# Fitting a nanobody to a plasmid killer protein

How does a binder grip a surface where charged and nonpolar groups lie side by side? Burying nonpolar atoms is favorable, but a polar group stripped of water needs a new partner. That is the problem posed by this largely helical site on the plasmid maintenance system killer protein from Duganella.

The target sequence: MSFQAKEIRHKGLQRFWNSAGKDTSGISASKAKVTRAILVHLHTARSLDDLRGGLGVSKNFKQLSGHACRYSIEVNANWRITFDCADPHSGELTNIDLEDLHRRGGAKRH

The starting nanobody (VHH): DVQLQESGGGLVQAGGSLRLSCAASGSVSSFQVMGWWRQAPGKEREFVARIFDDGDTFLADSVKGRFTISIDSAENTLALQMNRLKPEDTAVYYCFAFSSSSYWGQGTQVTVSS

Modelled complex:
């Protein structure tokens, strides 16, 4: 209940989610397992604190600098799933994206 | 409407083992993911383990190497094998399932004595 599929801005990530993980054509196939685990966690979380505390794959959850409501979760050293959370208690997430962050410690909004 | 019912909880000495089971009223194969979460007194509910419909599993770092999650399609159950239990594992354990909606069991108490 944390997000609608239309809020996934990265088209390969959206196809991946809509296919329940079967269509990896637009993402890294070697990262499909962890990507799916993150998306399921995002979709099933109850709050921002639950998102922060409930991951079984990555602990590199952080708020992006220069953004009041945007966060990231590490897929691997180079790639993160990013999202907006305007209400930390509702768990409704928007503007979900897959971003390459390897040049800096935080994601740029695009 | 999906109903989940946990069983197998109880009191065990540190170093011991328990096996939790979760029965579902619908087919376990119809869920995208099933799993276990736990809540210790005065703490937030925390992730323990999950298993996806393709058989892939994820475990929390605190239980890796000690706990195993599995689905028994013939018995229509989700299981959590818990070995080398520690007092820190004392909690109510909740079965979880997700497809288009989230479903939670009522929980089963696990108590690990020192």
């Amino acid at each position: 209940m944390s997000f609608q599929a239309k809020e996934i801005r990265h088209k390969g990530l959206q196809r991946f989610w809509n296919s329940a993980g079967k269509d990896t054509s637009g993402i890294s196939a070697s990262k499909a397992k962890v990507t799916r685990a993150i998306l399921v966690h995002l979709h099933t979380a109850r709050s921002l604190d639950d998102l922060r505390g409930g991951l079984g794959v990555s602990k590199n959850f952080k708020q992006l600098s220069g953004h009041a409501c945007r966060y990231s979760i590490e897929v691997n050293a180079n790639w993160r799933i990013t999202f907006d959370c305007a209400d930390p208690h509702s768990g409704e997430l928007t503007n979900i994206d897959l971003e390459d962050l390897h040049r800096r410690g935080g994601a740029k909004r695009h | 409407d999906v109903q989940l019912q946990e069983s197998g909880g109880g009191l065990v000495q540190a170093g011991g083992s328990l096996r939790l089971s979760c029965a579902a009223s619908g087919s376990v194969s119809s869920f995208q993911v099933m799993g276990w979460w736990r809540q210790a007194p005065g703490k937030e509910r925390e992730f323990v383990a999950r298993i996806f419909d393709d058989g892939d599993t994820f475990l929390a770092d605190s239980v890796k190497g000690r706990f195993t999650i599995s689905i028994d399609s013939a018995e229509n159950t989700l299981a959590l094998q818990m070995n080398r239990l520690k007092p820190e594992d004392t909690a109510v354990y909740y079965c979880f399932a997700f497809s288009s909606s989230s479903y939670w069991g009522q929980g089963t108490q696990v108590t690990v004595s020192s």

The structures and outcomes here are all computed, not measured, and real binding may differ. Residues are numbered sequentially along each chain, without an antibody numbering scheme. Each design makes one mutation in the parent, the best binder up to that point.

## D56E

Binder D56, in CDR2, rests against target K33. If we introduce D56E, should we expect the binder to improve?

No, expect a decline, so we keep the parent. The mutant has no reliably predicted pose. Glutamate has the same charge and one more methylene, so reach or flexibility may matter here.

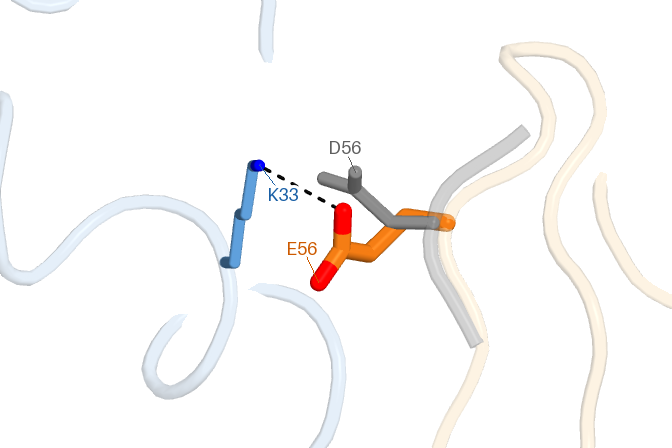
D56E beside target K33, with the old side chain in gray, the new one in orange and target residues in blue. Here and below, any dashes link polar atoms that lie close in one sampled model; the text follows the consensus of the predictions, so the two can differ.

## Q32D

In CDR1, binder Q32 lies against target A20 and R36. Would Q32D be expected to raise or lower binding?

Lower it, most likely, and the parent stays. Again the binder cannot be placed with confidence. A nearby arginine makes an acid look attractive, but aspartate is short and costly to remove from water, which may outweigh the attraction.

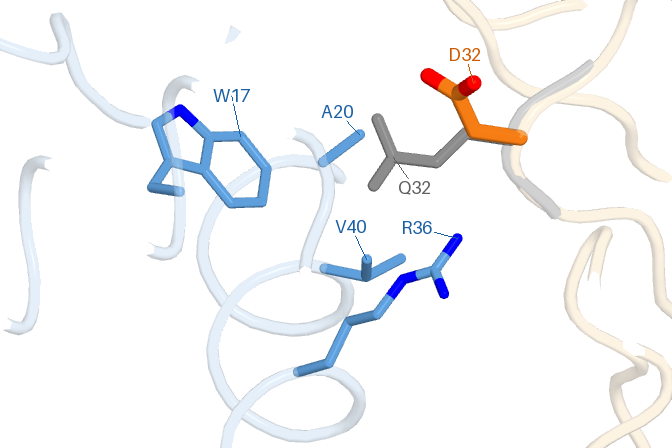
Q32D laid onto the parent's pose, with target W17, A20, R36 and V40.

## Q32W

Take the same glutamine, touching target A20 and R36. How does Q32W fare against the parent?

It is predicted to fare far better, and becomes the new parent. The tryptophan contacts target F16, W17, A20, G21, R36 and V40, and hydrogen-bonds to the backbone of A20. An indole offers both a broad nonpolar face and an NH donor, which probably explains the fit. Meanwhile, binder D56 gains a salt bridge to target R36 as binder D53 loses one.

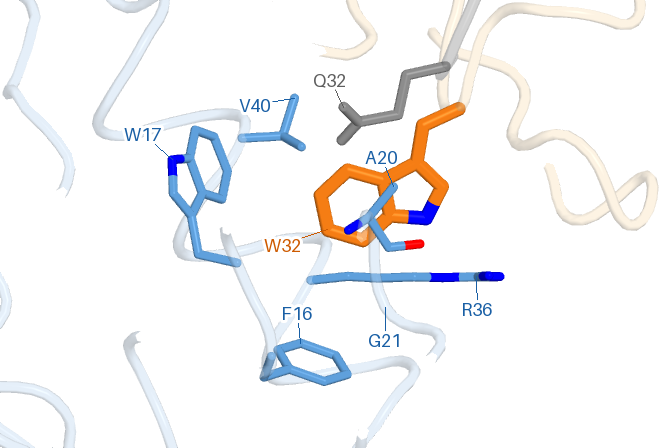
Q32W among target F16, W17, A20, G21, R36 and V40.

## S102L

Binder S102, in CDR3, forms a hydrogen bond with target H43. Should we expect S102L to improve the binder?

Yes, an improvement is expected, and we carry it forward. Leucine packs against target H43 and T44, while the binder's framework residues W37 and W104 gain contacts with T44. Covering this stretch of helix seems to be worth more than the serine's hydrogen bond, for which water can compete.

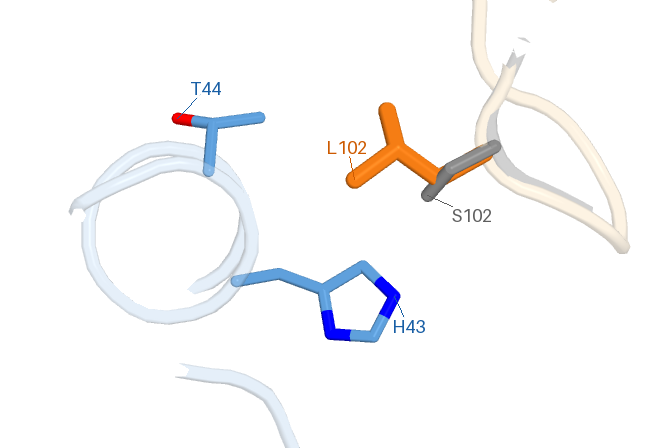
S102L with target H43 and T44.

## F98L

Also in CDR3, binder F98 sits against target W17 and H43. Is F98L likely to raise binding or lower it?

Neither; predicted binding is about unchanged, so we keep F98. Leucine holds on to W17 but loses H43. An aromatic ring appears dispensable here, provided a nonpolar group still meets the target's tryptophan.

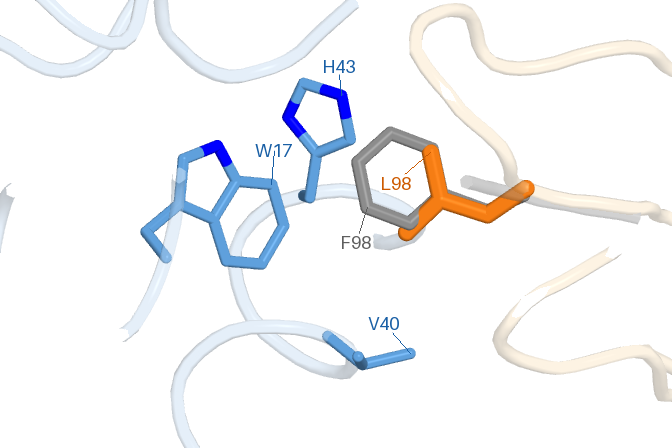
F98L with target W17, V40 and H43.

## L102G

Binder L102 covers target H43 and T44. How does the binder fare with L102G, which removes the side chain?

It fares worse in the prediction, so leucine stays. Glycine makes no lasting contact with the target, and binder W37 loses its hydrogen bond to target T44 and its packing with A45 and D50. The leucine may therefore help seat the neighboring framework as well as supplying contacts of its own.

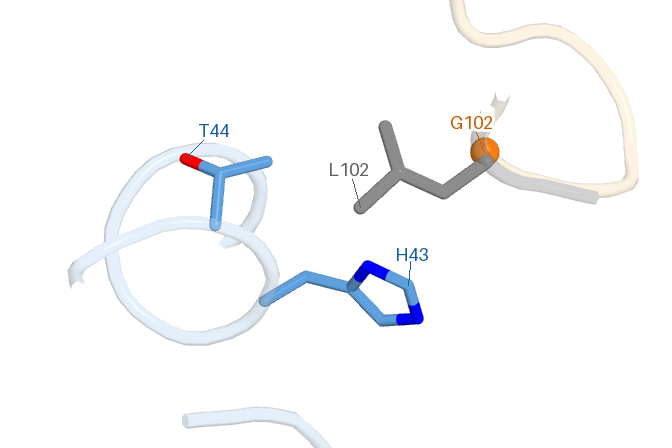
L102G with target H43 and T44.

## D53S

In the current parent, binder D53 of CDR2 forms a salt bridge with target K22. If we make D53S, should we expect a gain?

No, expect no meaningful change, and the parent stands. Serine has no steady partner on the target, so the bridge disappears at little apparent cost. Pairing with a flexible lysine on a loop may offer little more than pairing with water.

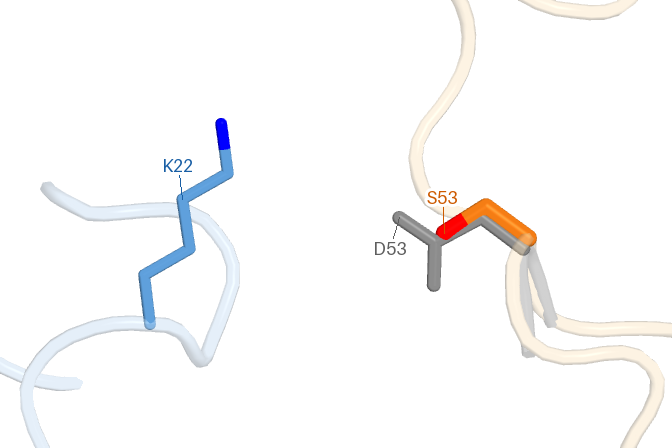
D53S with target K22.

## D54H

Next door, binder D54 forms a salt bridge with target R36. Would D54H be expected to strengthen or weaken binding?

Weaken it greatly, most likely, so we retain D54. No dependable pose emerges. Histidine removes the negative charge and adds a ring, and either could disrupt the pairing with this helical arginine. Notice that neighboring salt bridges need not be equally valuable.

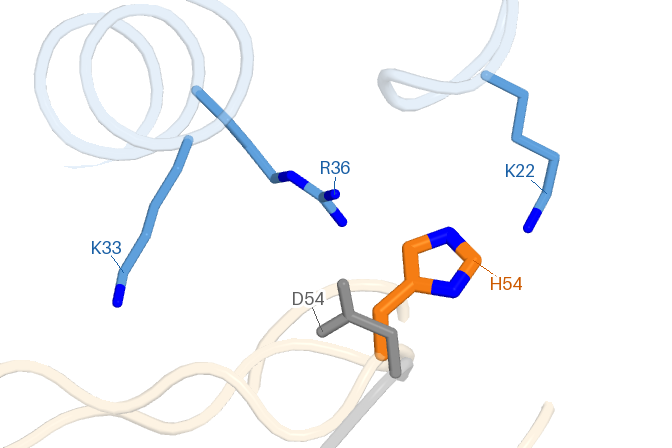
D54H with target K22, K33 and R36.

## R50L

Binder R50, in CDR2, touches target A37. How does R50L compare with the parent?

The two are predicted to fare about equally, and R50 stays. Leucine meets target V40 instead. Binder F58 picks up A37, while binder F47 loses target G54. These exchanges may simply cancel, and the positive charge does not look essential in this parent.

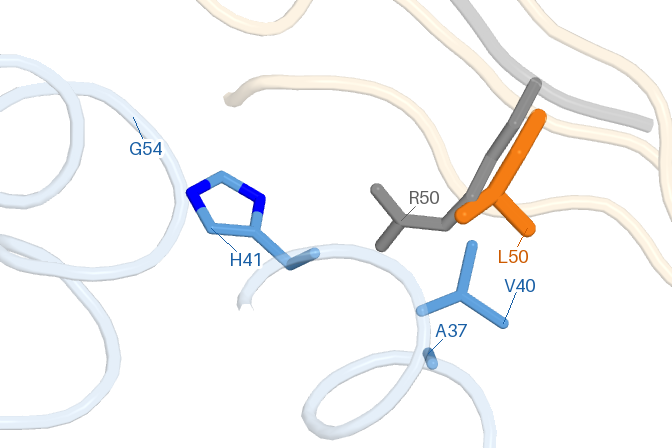
R50L with target A37, V40, H41 and G54.

## W32H

Binder W32 contacts target W17, A20, G21 and R36 in this parent, and hydrogen-bonds to the A20 backbone. Should we expect an improvement from W32H?

No, expect a steep decline; we keep tryptophan. Histidine touches only A20 and makes no such hydrogen bond, and binder L102 loses target H43. Although histidine is aromatic and has an NH, its single ring is probably too small to span this patch.

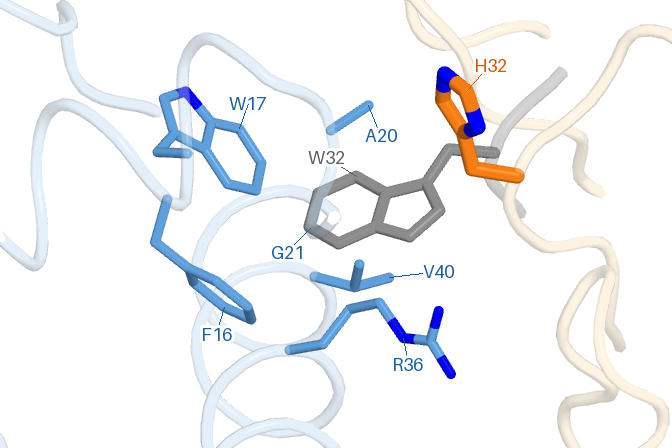
W32H among target F16, W17, A20, G21, R36 and V40.

## F52Y

Binder F52, in CDR2, lies across target R36, A37 and V40. Would adding a hydroxyl with F52Y be expected to raise or lower binding?

Lower it sharply, most likely, so F52 remains. Tyrosine keeps only R36. Binder R50 gains hydrogen bonds to target H41 and the A37 backbone, but these do not rescue the design. A close fit against alanine and valine may leave neither room nor a partner for the hydroxyl.

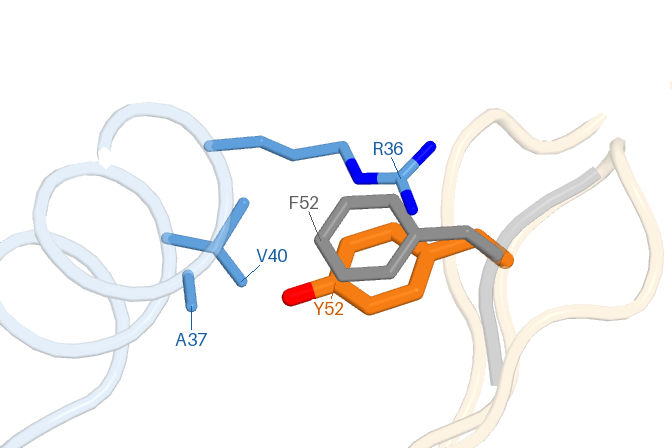
F52Y with target R36, A37 and V40.

## W32L

Return to binder W32, with its hydrogen bond to target A20 and its packing on W17, A20, G21 and R36. How does W32L fare?

It is predicted to fare far worse, and the parent is unchanged. Like histidine, leucine touches only A20, and binder L102 again loses target H43. Neither a small ring nor an aliphatic chain substitutes for the indole, which suggests that its breadth matters, perhaps together with its hydrogen bond.

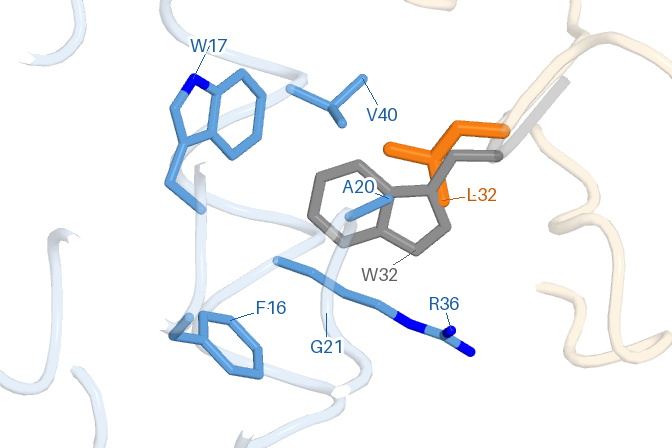
W32L among target F16, W17, A20, G21, R36 and V40.

## F58N

Binder F58, in CDR2, only grazes target G54. If we introduce F58N, should we expect a better binder?

Yes, an improvement is expected, and this becomes the parent. Asparagine settles against target G56 and V57. Binder F47 moves from target G54 to L55, and binder R50 trades its contact with target A37 for a hydrogen bond to H41. A smaller, polar side chain may suit this glycine-rich loop better than an underused ring, letting its neighbors settle too.

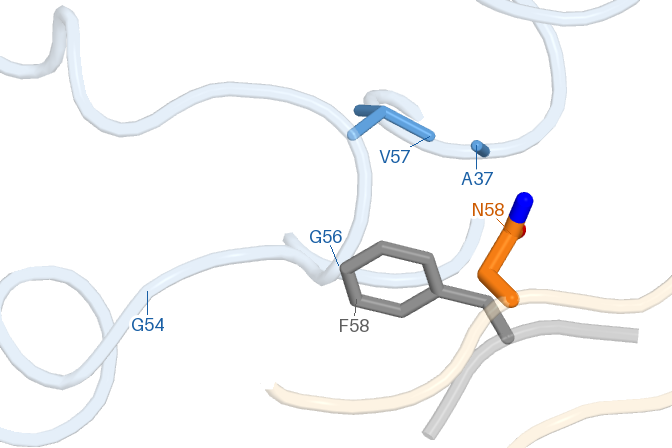
F58N with target A37, G54, G56 and V57.

## F96S

Binder F96, at the base of CDR3, presses on target V40 and T44. Is F96S likely to raise or lower binding?

Lower it, according to the prediction, so we keep F96. Serine makes no persistent target contact, and binder W37 loses its hydrogen bond to target T44 and its contact with D50. As with L102G, removing bulk beside T44 seems to loosen a whole cluster.

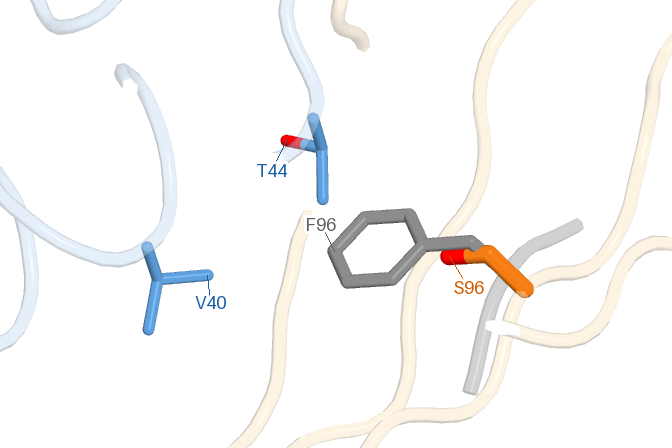
F96S with target V40 and T44.

## D54Y

Consider again the salt bridge from binder D54 to target R36. How does D54Y fare against the parent?

It is predicted to fare much worse, and aspartate stays. The binder's placement becomes uncertain. Tyrosine can stack against arginine, but nothing suggests that it compensates here. Both replacements tried at this position are larger and lack the negative charge, so we cannot separate size from charge.

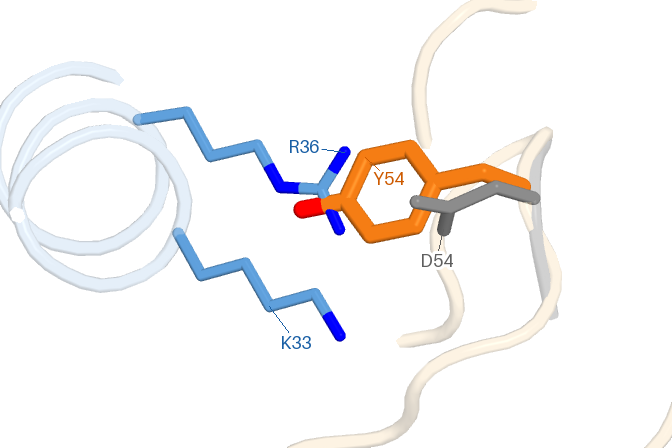
D54Y laid onto the parent's pose, with target K33 and R36.

## F98Y

Binder F98 still meets target W17 and H43. Should we expect F98Y to improve the binder?

No, expect no meaningful change, so the parent stands. Tyrosine keeps both contacts, though binder W32 loses target V40. Compare F52Y: the same added hydroxyl is tolerated here, perhaps because it can point toward water.

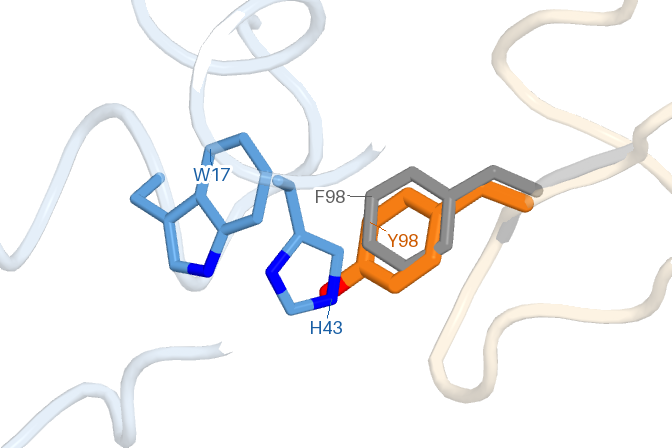
F98Y with target W17 and H43.

## L102F

Binder L102 rests on target H43 and T44. Would L102F be expected to raise or lower binding?

Lower it, most likely, and leucine is retained. Phenylalanine touches the same two residues, so those contacts do not explain the decline. Elsewhere, binder F98 loses target H43 and binder W32 loses target V40, hinting that the larger ring displaces its neighbors.

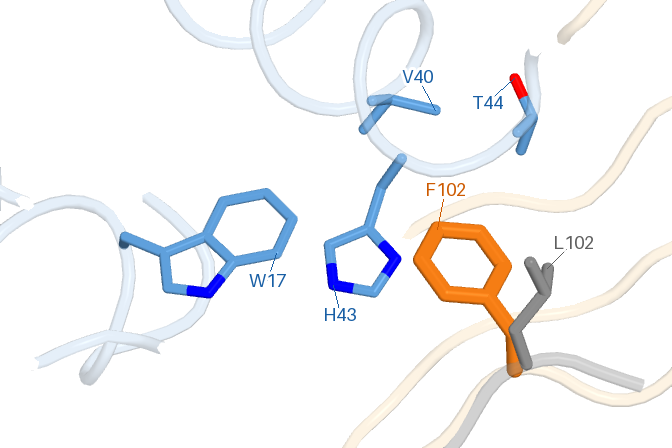
L102F with target W17, V40, H43 and T44.

## What this target asks of a binder

The best design carries Q32W, S102L and F58N. It is predicted to bind far better than the starting nanobody, with a confidently modelled interface.

Its sequence: DVQLQESGGGLVQAGGSLRLSCAASGSVSSFWVMGWWRQAPGKEREFVARIFDDGDTNLADSVKGRFTISIDSAENTLALQMNRLKPEDTAVYYCFAFSSSLYWGQGTQVTVSS

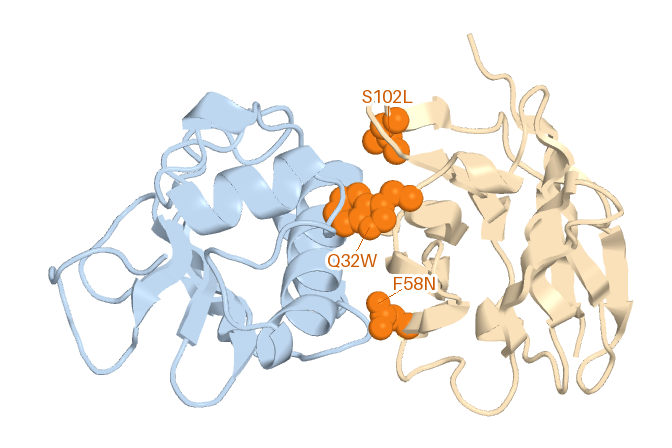
The final complex, with the target in pale blue, the binder in pale orange and the side chains that differ from the start as orange spheres.

The predictions favor well-fitted nonpolar cover along the target helix running through R36, V40 and T44. At binder position 32 they favor tryptophan, which reaches from that helix to target W17 and the A20 backbone. They favor phenylalanine at binder positions 52 and 96, on either side of target V40, and the intermediate bulk of leucine at 102, over target H43 and T44.

Among the binder's polar residues, the predictions favor aspartates at 54 and 56, both paired with target R36, and asparagine at 58 against the glycine-rich loop. Binder positions 50, 53 and 98 look more forgiving, at least for the replacements tried.

The changes to avoid in the binder, on these predictions, are smaller side chains at 32 or 96, a hydroxyl on the ring at 52, a ring in place of the acid at 54, a longer acid at 56, and either glycine or phenylalanine at 102.